Reading a nanobody interface on a DUF3168 protein, edit by edit

The target is a DUF3168 domain-containing protein from Eubacteriales, and the sequence used here may cover just one domain of it. The site lies mostly on beta strands and their adjoining loops, where acidic side chains mix with hydrophobic ones.

Target sequence: MIRWKEIDDALGAVVSAALGAADLTAGRIRDDVKAPLVRRSYRIDVGQTDGMGTDDYAETGCDIEIYFYPADGTRPRDELNAAADAIRTALREGVTVQDVVLIPEDDITCDADGETLTVMLRLTWIETAEETGEFMEEMVYG

The binder is a nanobody (VHH) of 113 residues, with this starting sequence: DVQLQASGGGSVQAGGSLRLSCVASQNILIFPFMGWYRQVPGSQRERVALIYEDKPGYAGSVEGRFTISRDNAKNSIYLQMNNLKPEDSAVYYCRAALRRSYWGQGTQVTVSS

Computed backbone of the complex, before any changes:
């Protein structure tokens, strides 16, 4: 079973590397603050996992939101677009955690609002009874 | 590179049946996971039926009424929908997943009272 912390660590590594490769090196904010004290920076919110499954497997997913804050006093539109391209490209073919590929459910959404970029995606993956055994107890009820 | 084409939607009265089809442009054996999803305007897309290595799974609201199946020779998956209810009205989408998701165009299902 893949846990929140492993997803959080993997996303941090991927986003940091993608921004660095794009000359947008940024510090990761770990606290939920209204305005970042340090620019350039980013924050990652990893949602709770949910699943739909059977006795044999579950499709597990979680919602991801990434916030990027550009350098103060720069041309924010160009910087926000470059960050969006870098992050989207790095994530579009999934994130590997413990040899499992967490797959984007749909196209990655990017929204630039003023001086903030929000990147949104939902990651999904299959967990089988042979790997965990725990998900066979979380059946979908209707 | 991968294209999915969903079809078979339509209008029926409650209690009726429809069969949806989803045809892939590539051999579907490469996809360990395929499924059917539906969306009502203004709502999130929801999982309806899944198939993983030929093992089906269903949302509780459709279990016993819907059947997902896979025909590897025709590069297709199907959704047989029986005893349809007005709340089943939605746009239905098929999905195939490998390292990314591939989605079919939606097909509308409308169930009237």
């Amino acid at each position: 079973m893949i846990r929140w912390k492993e997803i959080d660590d993997a996303l941090g590594a991927v986003v940091s590397a993608a921004l660095g490769a794009a000359d947008l090196t940024a510090g990761r904010i770990r606290d939920d603050v209204k305005a970042p004290l340090v620019r350039r920076s980013y924050r990652i919110d990893v949602g709770q996992t949910d699943g739909m499954g059977t006795d044999d497997y579950a499709e597990t997913g979680c919602d991801i939101e990434i916030y990027f804050y550009p350098a103060d006093g720069t041309r924010p539109r160009d910087e926000l677009n470059a960050a969006a391209d870098a992050i989207r490209t790095a994530l579009r073919e999934g994130v590997t955690v413990q040899d499992v590929v967490l797959i984007p459910e749909d196209d990655i959404t990017c929204d630039a609002d003023g001086e903030t970029l929000t990147v949104m995606l939902r990651l999904t993956w299959i967990e089988t009874a042979e790997e965990t055994g725990e998900f066979m107890e979380e059946m979908v009820y209707g | 590179d991968v294209q999915l084409q969903a079809s078979g939607g339509g209008s029926v009265q409650a209690g009726g049946s429809l069969r949806l089809s989803c045809v892939a442009s590539q051999n579907i054996l490469i996809f360990p996971f395929m499924g059917w999803y539906r969306q009502v305007p203004g709502s999130q897309r929801e999982r309806v039926a899944l198939i993983y290595e030929d093992k089906p799974g269903y949302a509780g609201s459709v279990e016993g009424r819907f059947t997902i199946s896979r025909d590897n020779a025709k590069n297709s998956i199907y959704l047989q929908m029986n005893n349809l209810k007005p709340e089943d009205s939605a746009v239905y989408y098929c999905r195939a997943a490998l390292r990314r998701s591939y989605w079919g165009q939606g097909t509308q299902v409308t169930v009237s009272s």

All structures and outcomes here are computed, so every statement about binding is a prediction and none is a measurement. Residues are numbered sequentially along each chain, without an antibody numbering scheme. Each variant makes an edit to the binder and is compared with the parent, the best design up to that point.

Is predicted binding preserved in the p.Arg95His variant?

Result: No, it is greatly reduced. In the parent, Arg95 of CDR3 forms a salt bridge with target Glu59, hydrogen-bonds to target Thr124 and rests against target Glu105. With histidine, the binder cannot be placed reliably on the target. A shorter, mostly neutral side chain probably cannot supply the reach and charge that this acidic patch calls for.

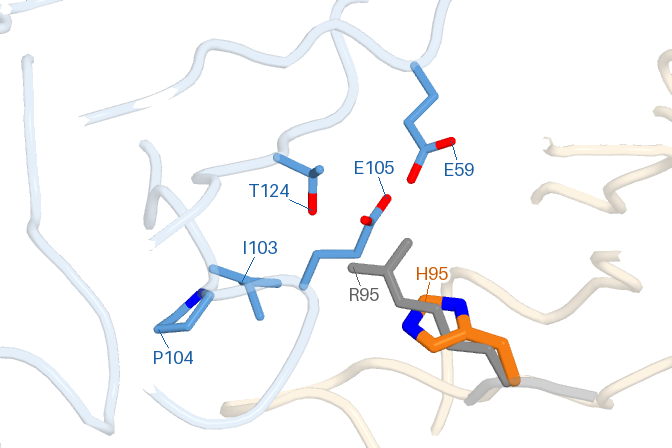
The p.Arg95His variant is laid onto the parent's pose near target Glu59, Glu105 and Thr124, with the old side chain gray, the new one orange and target residues blue. Dashes in these pictures mark polar contacts in a single prediction; the text follows the consensus of the predictions, so the two can differ.

Would p.Tyr52Lys be worth keeping for predicted binding?

Result: No, modelled binding declines. Tyr52 of CDR2 lies against target Tyr57, Ile126 and Thr128. Lysine keeps Tyr57 and Ile126 but loses Thr128, and binder Lys55 stops packing against target Tyr57. A flexible, charged chain seems to cover this largely nonpolar surface less well than a flat ring.

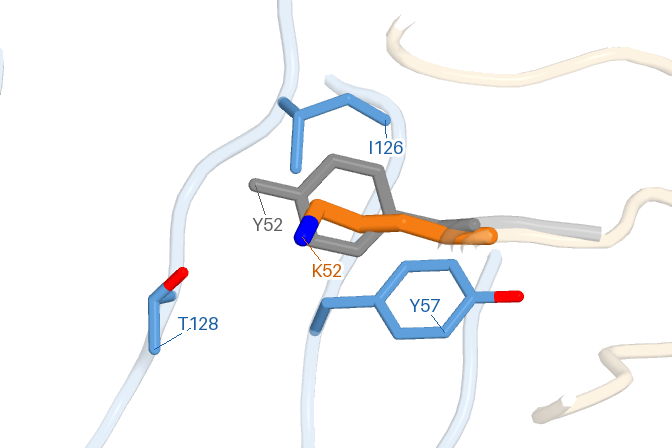
The p.Tyr52Lys edit is shown with target Tyr57, Ile126 and Thr128.

How does the p.Leu98Asp variant compare with the parent in predicted affinity?

Result: It outperforms the parent and takes its place. Both leucine and aspartate at this CDR3 position only graze target Ile103. Elsewhere, binder Tyr37 loses its hydrogen bond to target Glu59, binder Leu50 its packing against target Tyr57, and binder Arg99 its hydrogen bond to the backbone of target Glu93. These contacts do not explain the gain.

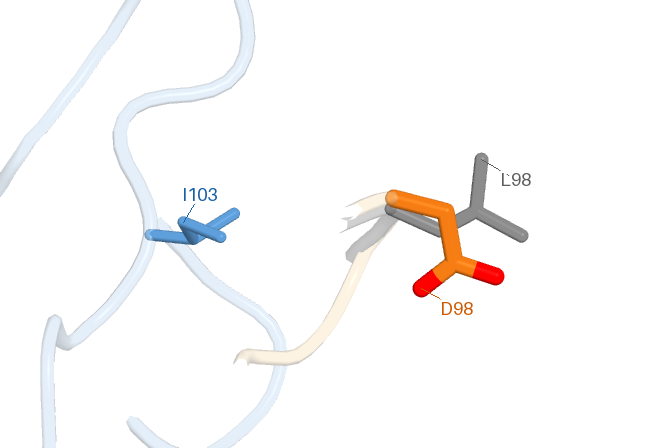
The p.Leu98Asp edit is shown with target Ile103.

What is the likely effect of p.Phe33Ile?

Result: Likely a loss in binding. Phe33 of CDR1 sits against target Glu59 and Ile126, and isoleucine touches the same residues. Binder Arg99 and Ser101 even gain hydrogen bonds to the target backbone. The contacts alone do not account for the loss, though a branched side chain may fit here less snugly than an aromatic ring.

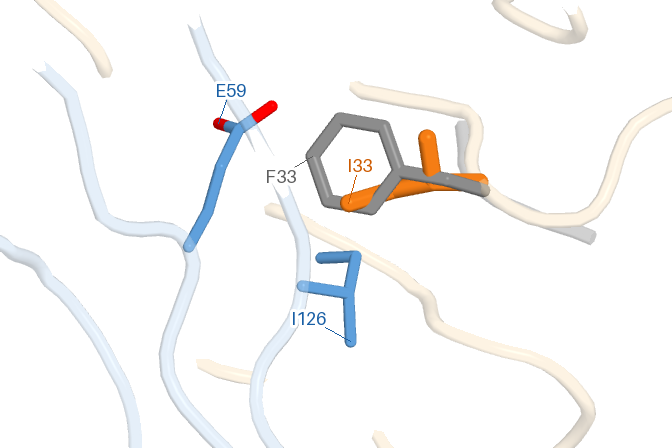
The p.Phe33Ile edit is shown with target Glu59 and Ile126.

Does p.Phe33Ser sacrifice predicted binding strength?

Result: Yes, modelled strength falls. Serine gives up the ring's packing against target Glu59 and only brushes target Ile126. Binder Tyr37 and Leu50 pick up contacts with target Glu59, but evidently too little to compensate. Taken with isoleucine, this suggests that position 33 needs a broad aromatic face.

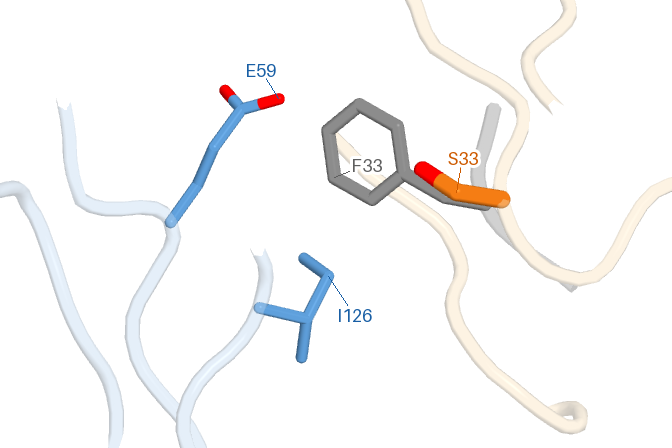
The p.Phe33Ser edit is shown with target Glu59 and Ile126.

Does the p.Gly57Pro variant preserve predicted binding?

Result: No, it is reduced. Binder Gly57 of CDR2 makes a backbone hydrogen bond to target Tyr57, whereas proline makes only glancing contact with that residue and target Thr54. Binder Lys55 also loses its backbone hydrogen bond to target Tyr57 and its salt bridge with target Asp56. Proline has no amide hydrogen and restricts the backbone, which plausibly disrupts this pairing despite new packing by binder Tyr58.

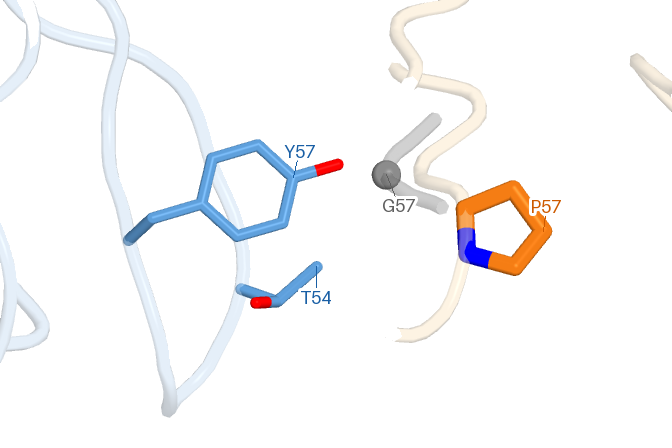
The p.Gly57Pro edit is shown with target Thr54 and Tyr57.

If p.Pro56Phe were adopted, would modelled binding benefit?

Result: No, it is predicted to decline sharply. Pro56 of CDR2 has only slight contact with target Thr54 and Tyr57. Phenylalanine keeps a light touch on Thr54 alone, and binder Lys55 loses its backbone hydrogen bond to target Tyr57. So large a loss at so peripheral a position suggests that proline matters for the loop's shape.

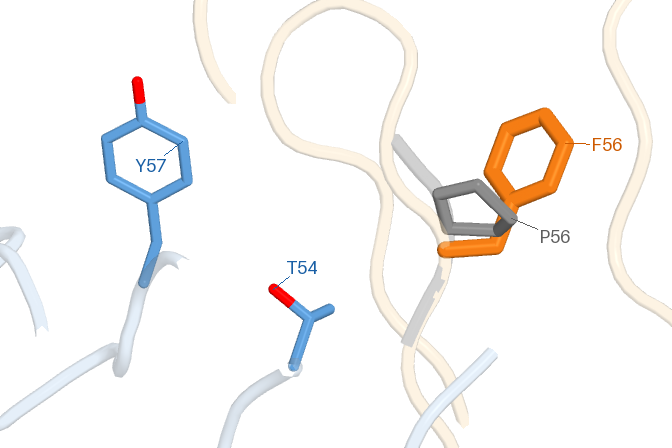
The p.Pro56Phe edit is shown with target Thr54 and Tyr57.

How does the expected affinity of the p.Arg95Asn variant compare with the parent's?

Result: It falls far short. As with histidine, no dependable bound arrangement emerges. Asparagine can form hydrogen bonds, but it is short and uncharged, so it cannot reproduce the salt bridge to target Glu59. Both replacements point to Arg95 as an anchor of the interface.

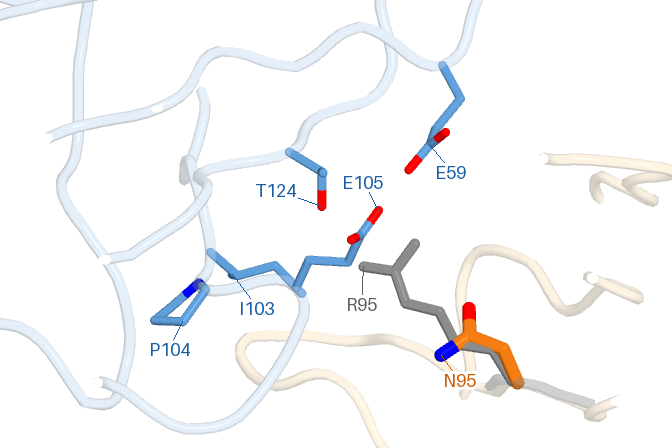
The p.Arg95Asn variant is laid onto the parent's pose near target Glu59, Glu105 and Thr124.

What is p.Pro56Thr likely to do?

Result: Likely a large loss in binding. Threonine skims target Thr54 and Tyr57 just as proline does, and binder Tyr37 and Ser101 gain hydrogen bonds, so the contacts offer no explanation. Since a large nonpolar residue and a small polar one both fare badly, proline's rigidity may be what holds CDR2 in a useful shape.

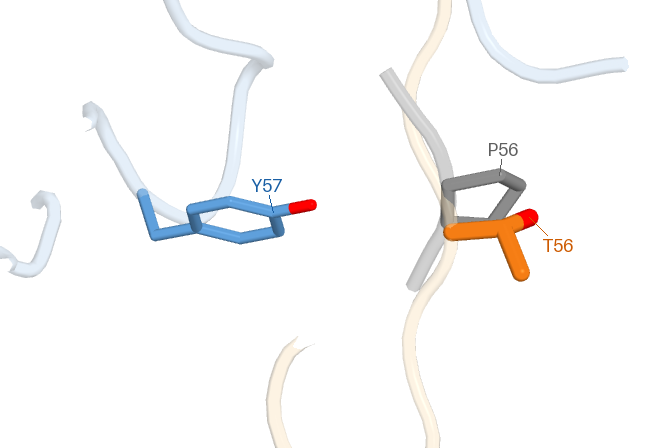
The p.Pro56Thr edit is shown with target Tyr57.

Does p.Phe33Tyr cost any predicted binding strength?

Result: No, modelled strength improves, and this variant becomes the parent, carrying Asp98 with it. Tyrosine retains the packing against target Glu59 and Ile126 and adds hydrogen bonds to target Glu59 and Thr124. The contacts of binder Tyr37, Leu50 and Arg99 that vanished with p.Leu98Asp return, although binder Lys55 loses its salt bridge with target Asp56. The likely advantage is that the ring stays while its new hydroxyl finds polar partners.

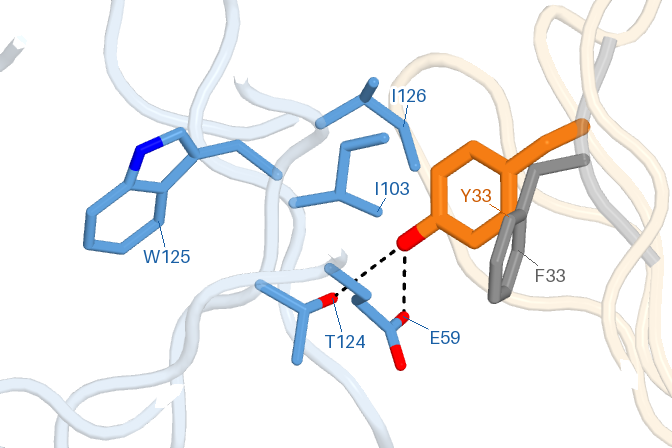
The p.Phe33Tyr edit is shown with target Glu59, Thr124 and Ile126.

Is modelled binding preserved in the p.Gly57Ser variant?

Result: Yes, it is essentially preserved, and the parent stays. Serine keeps the backbone hydrogen bond to target Tyr57, adds a side-chain one, and nestles against target Gly53 and Tyr57. The loss of contacts from binder Tyr37 and Leu50 may offset these gains. Set beside proline, this suggests that a small side chain is acceptable if the backbone bond survives.

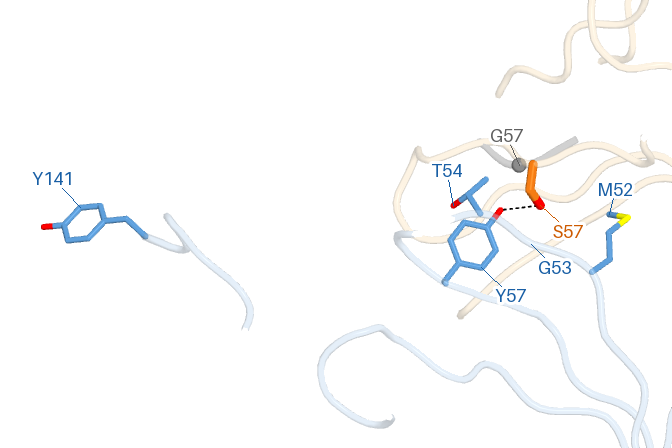
The p.Gly57Ser edit is shown with target Gly53, Thr54 and Tyr57.

Would p.Tyr52Phe be worth adopting for predicted binding?

Result: Not especially; modelled binding hardly changes, and the edit is not kept. Phenylalanine covers target Tyr57, Ile126 and Thr128 as tyrosine does, while binder Arg100 loses a salt bridge with target Glu93. Given the lysine result, the ring appears to do the work at position 52, and the hydroxyl seems dispensable.

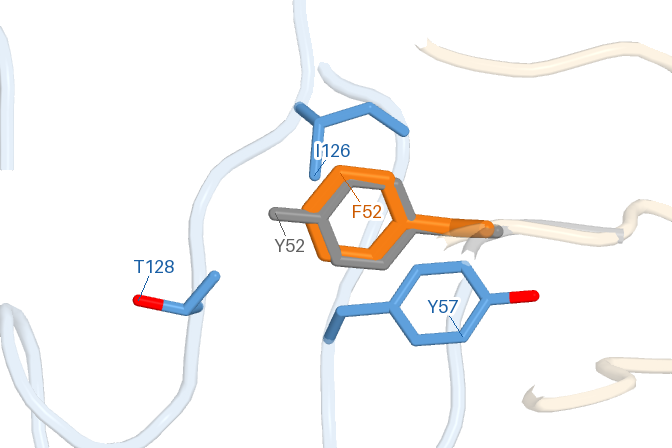
The p.Tyr52Phe edit is shown with target Tyr57, Ile126 and Thr128.

How does the p.Lys55Val variant stand against the parent in computed affinity?

Result: It matches the parent closely and does not replace it. Valine at this CDR2 position keeps lysine's packing against target Asp56 and Tyr57, along with the backbone hydrogen bond to Tyr57. The lysine has no salt bridge with target Asp56 in this parent, which may be why its charge is not missed.

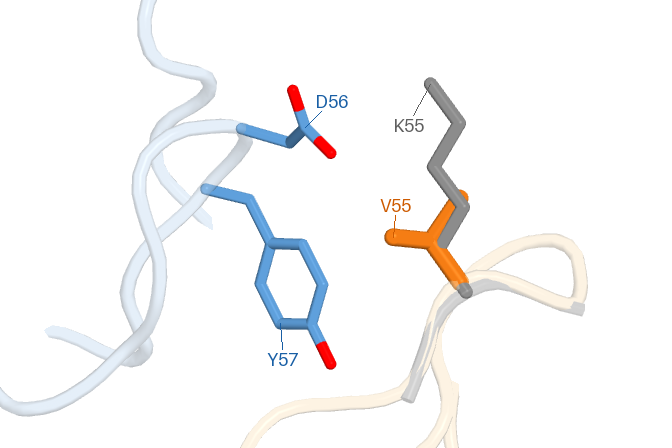
The p.Lys55Val edit is shown with target Asp56 and Tyr57.

What effect is expected from p.Ser101Tyr?

Result: Likely a large loss in binding. Ser101 of CDR3 hydrogen-bonds to the backbone of target Pro104 and Glu105. Tyrosine trades those bonds for packing along target Ile103, Pro104 and Glu105 and a hydrogen bond to target Thr124. Binder Tyr33 and Tyr37 both lose their hydrogen bonds to target Glu59, so the bulky ring probably unsettles the center of the interface.

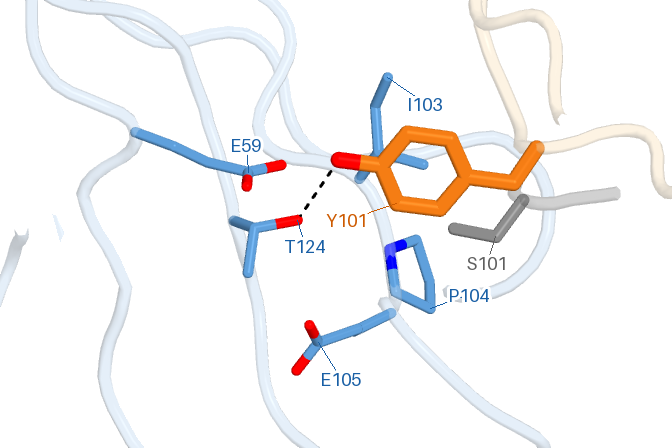
The p.Ser101Tyr edit is shown with target Ile103, Pro104, Glu105 and Thr124.

Does p.Ser101His sacrifice modelled binding strength?

Result: Yes, predicted strength drops steeply. Histidine keeps the bond to the backbone of target Pro104 and reaches target Asp106 and Asp107, but loses the bond to the backbone of target Glu105. Binder Arg99 also stops packing against target Glu93. Both rings tried here make new contacts yet fare badly, suggesting that serine's small size and close fit to the target backbone matter more.

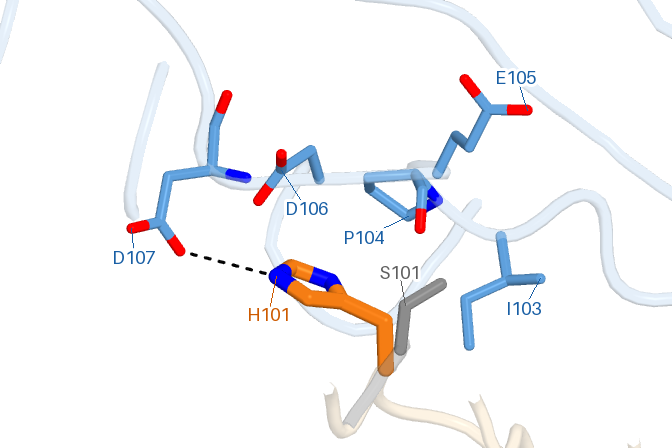
The p.Ser101His edit is shown with target Pro104, Glu105, Asp106 and Asp107.

Does predicted binding hold up in the p.Arg99Glu variant?

Result: No, it is reduced. Arg99 of CDR3 hydrogen-bonds to the backbone of target Glu93 and lies against target Glu93 and Val101. Glutamate loses these contacts and sets a negative charge beside target Glu93. Repulsion probably adds to the cost of the lost packing.

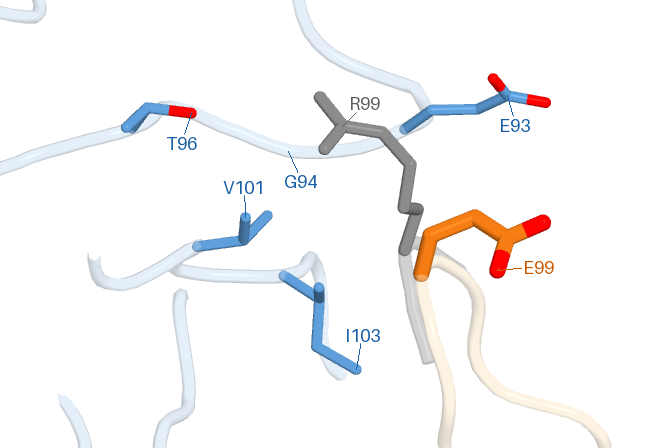
The p.Arg99Glu edit is shown with target Glu93 and Val101.

If p.Pro32Leu were adopted, would it be worth keeping for predicted binding?

Result: Yes, modelled binding improves, and this variant becomes the parent. Pro32 of CDR1 has no consistent contact with the target, whereas leucine just reaches target Ile103 and Ile126. Binder Arg47 also regains packing against target Glu59. A little more hydrophobic contact or a more relaxed loop may help, but such light contacts do not settle the cause.

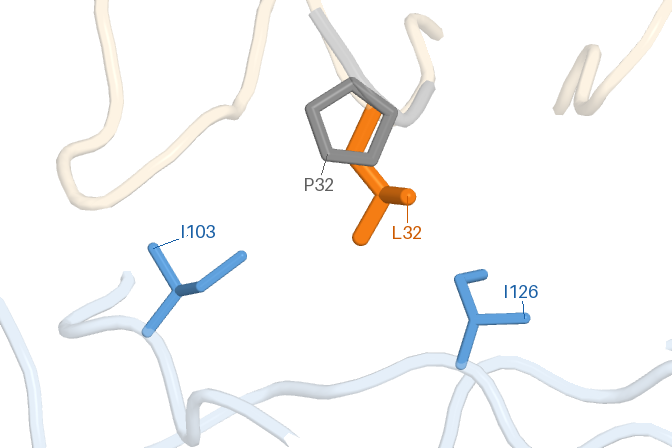
The p.Pro32Leu edit is shown with target Ile103 and Ile126.

How does the p.Ala97Arg variant compare with the parent in predicted affinity?

Result: It falls far short. Ala97 of CDR3 only grazes target Ile103. Arginine presses against that residue, forms a salt bridge with target Glu59 and hydrogen-bonds to target Thr124. However, binder Tyr33 loses its own bond to target Thr124, and binder Arg99 its packing against target Glu93. The new arginine probably crowds partners already served by binder Tyr33 and Arg95.

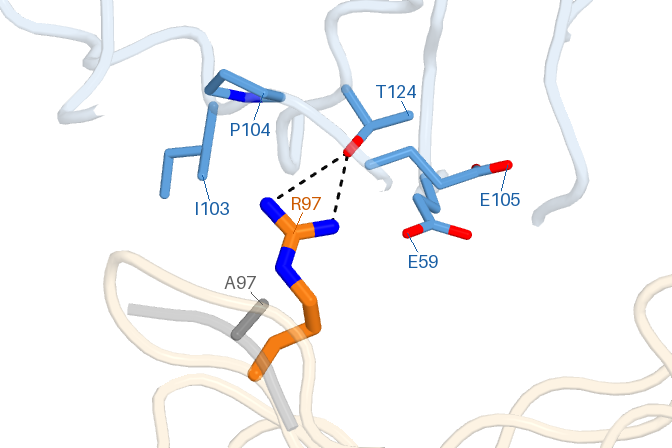
The p.Ala97Arg edit is shown with target Glu59, Ile103 and Thr124.

The best design overall combines p.Leu98Asp, p.Phe33Tyr and p.Pro32Leu. It is predicted to bind far better than the starting nanobody, and its interface is modelled with confidence.

Final sequence: DVQLQASGGGSVQAGGSLRLSCVASQNILIFLYMGWYRQVPGSQRERVALIYEDKPGYAGSVEGRFTISRDNAKNSIYLQMNNLKPEDSAVYYCRAADRRSYWGQGTQVTVSS

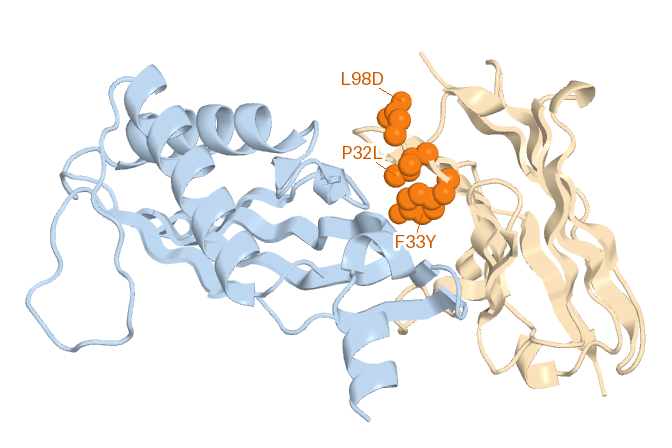
The whole final complex is shown with the target pale blue, the binder pale orange and the side chains that differ from the start as orange spheres.

The predictions favor a binder organized around target Glu59 and Thr124. These are best served by a long, positive arginine at binder position 95 and a tyrosine at 33, which offers both a ring and a hydroxyl. Framework residues Tyr37, Arg45, Arg47 and Trp103 of the binder add contacts to the target's acidic residues, though none was varied.

In CDR2, the predictions favor an aromatic ring at 52 against target Tyr57, Ile126 and Thr128, proline at 56, and glycine or serine at 57 to keep the backbone bond to target Tyr57. Position 55 accepts lysine or valine. In CDR3, they favor a small serine at 101 against the target backbone, arginine at 99 beside target Glu93, and alanine at 97. Binder Leu32 and Asp98 are also preferred, for less clear reasons.

The changes to avoid, on these predictions, are shortening Arg95, removing the ring at 33 or 52, replacing Pro56, and putting proline at 57, an acid at 99 or bulk at 97 or 101. Extra contacts offer no assurance of better modelled binding when they come at the expense of those already in place.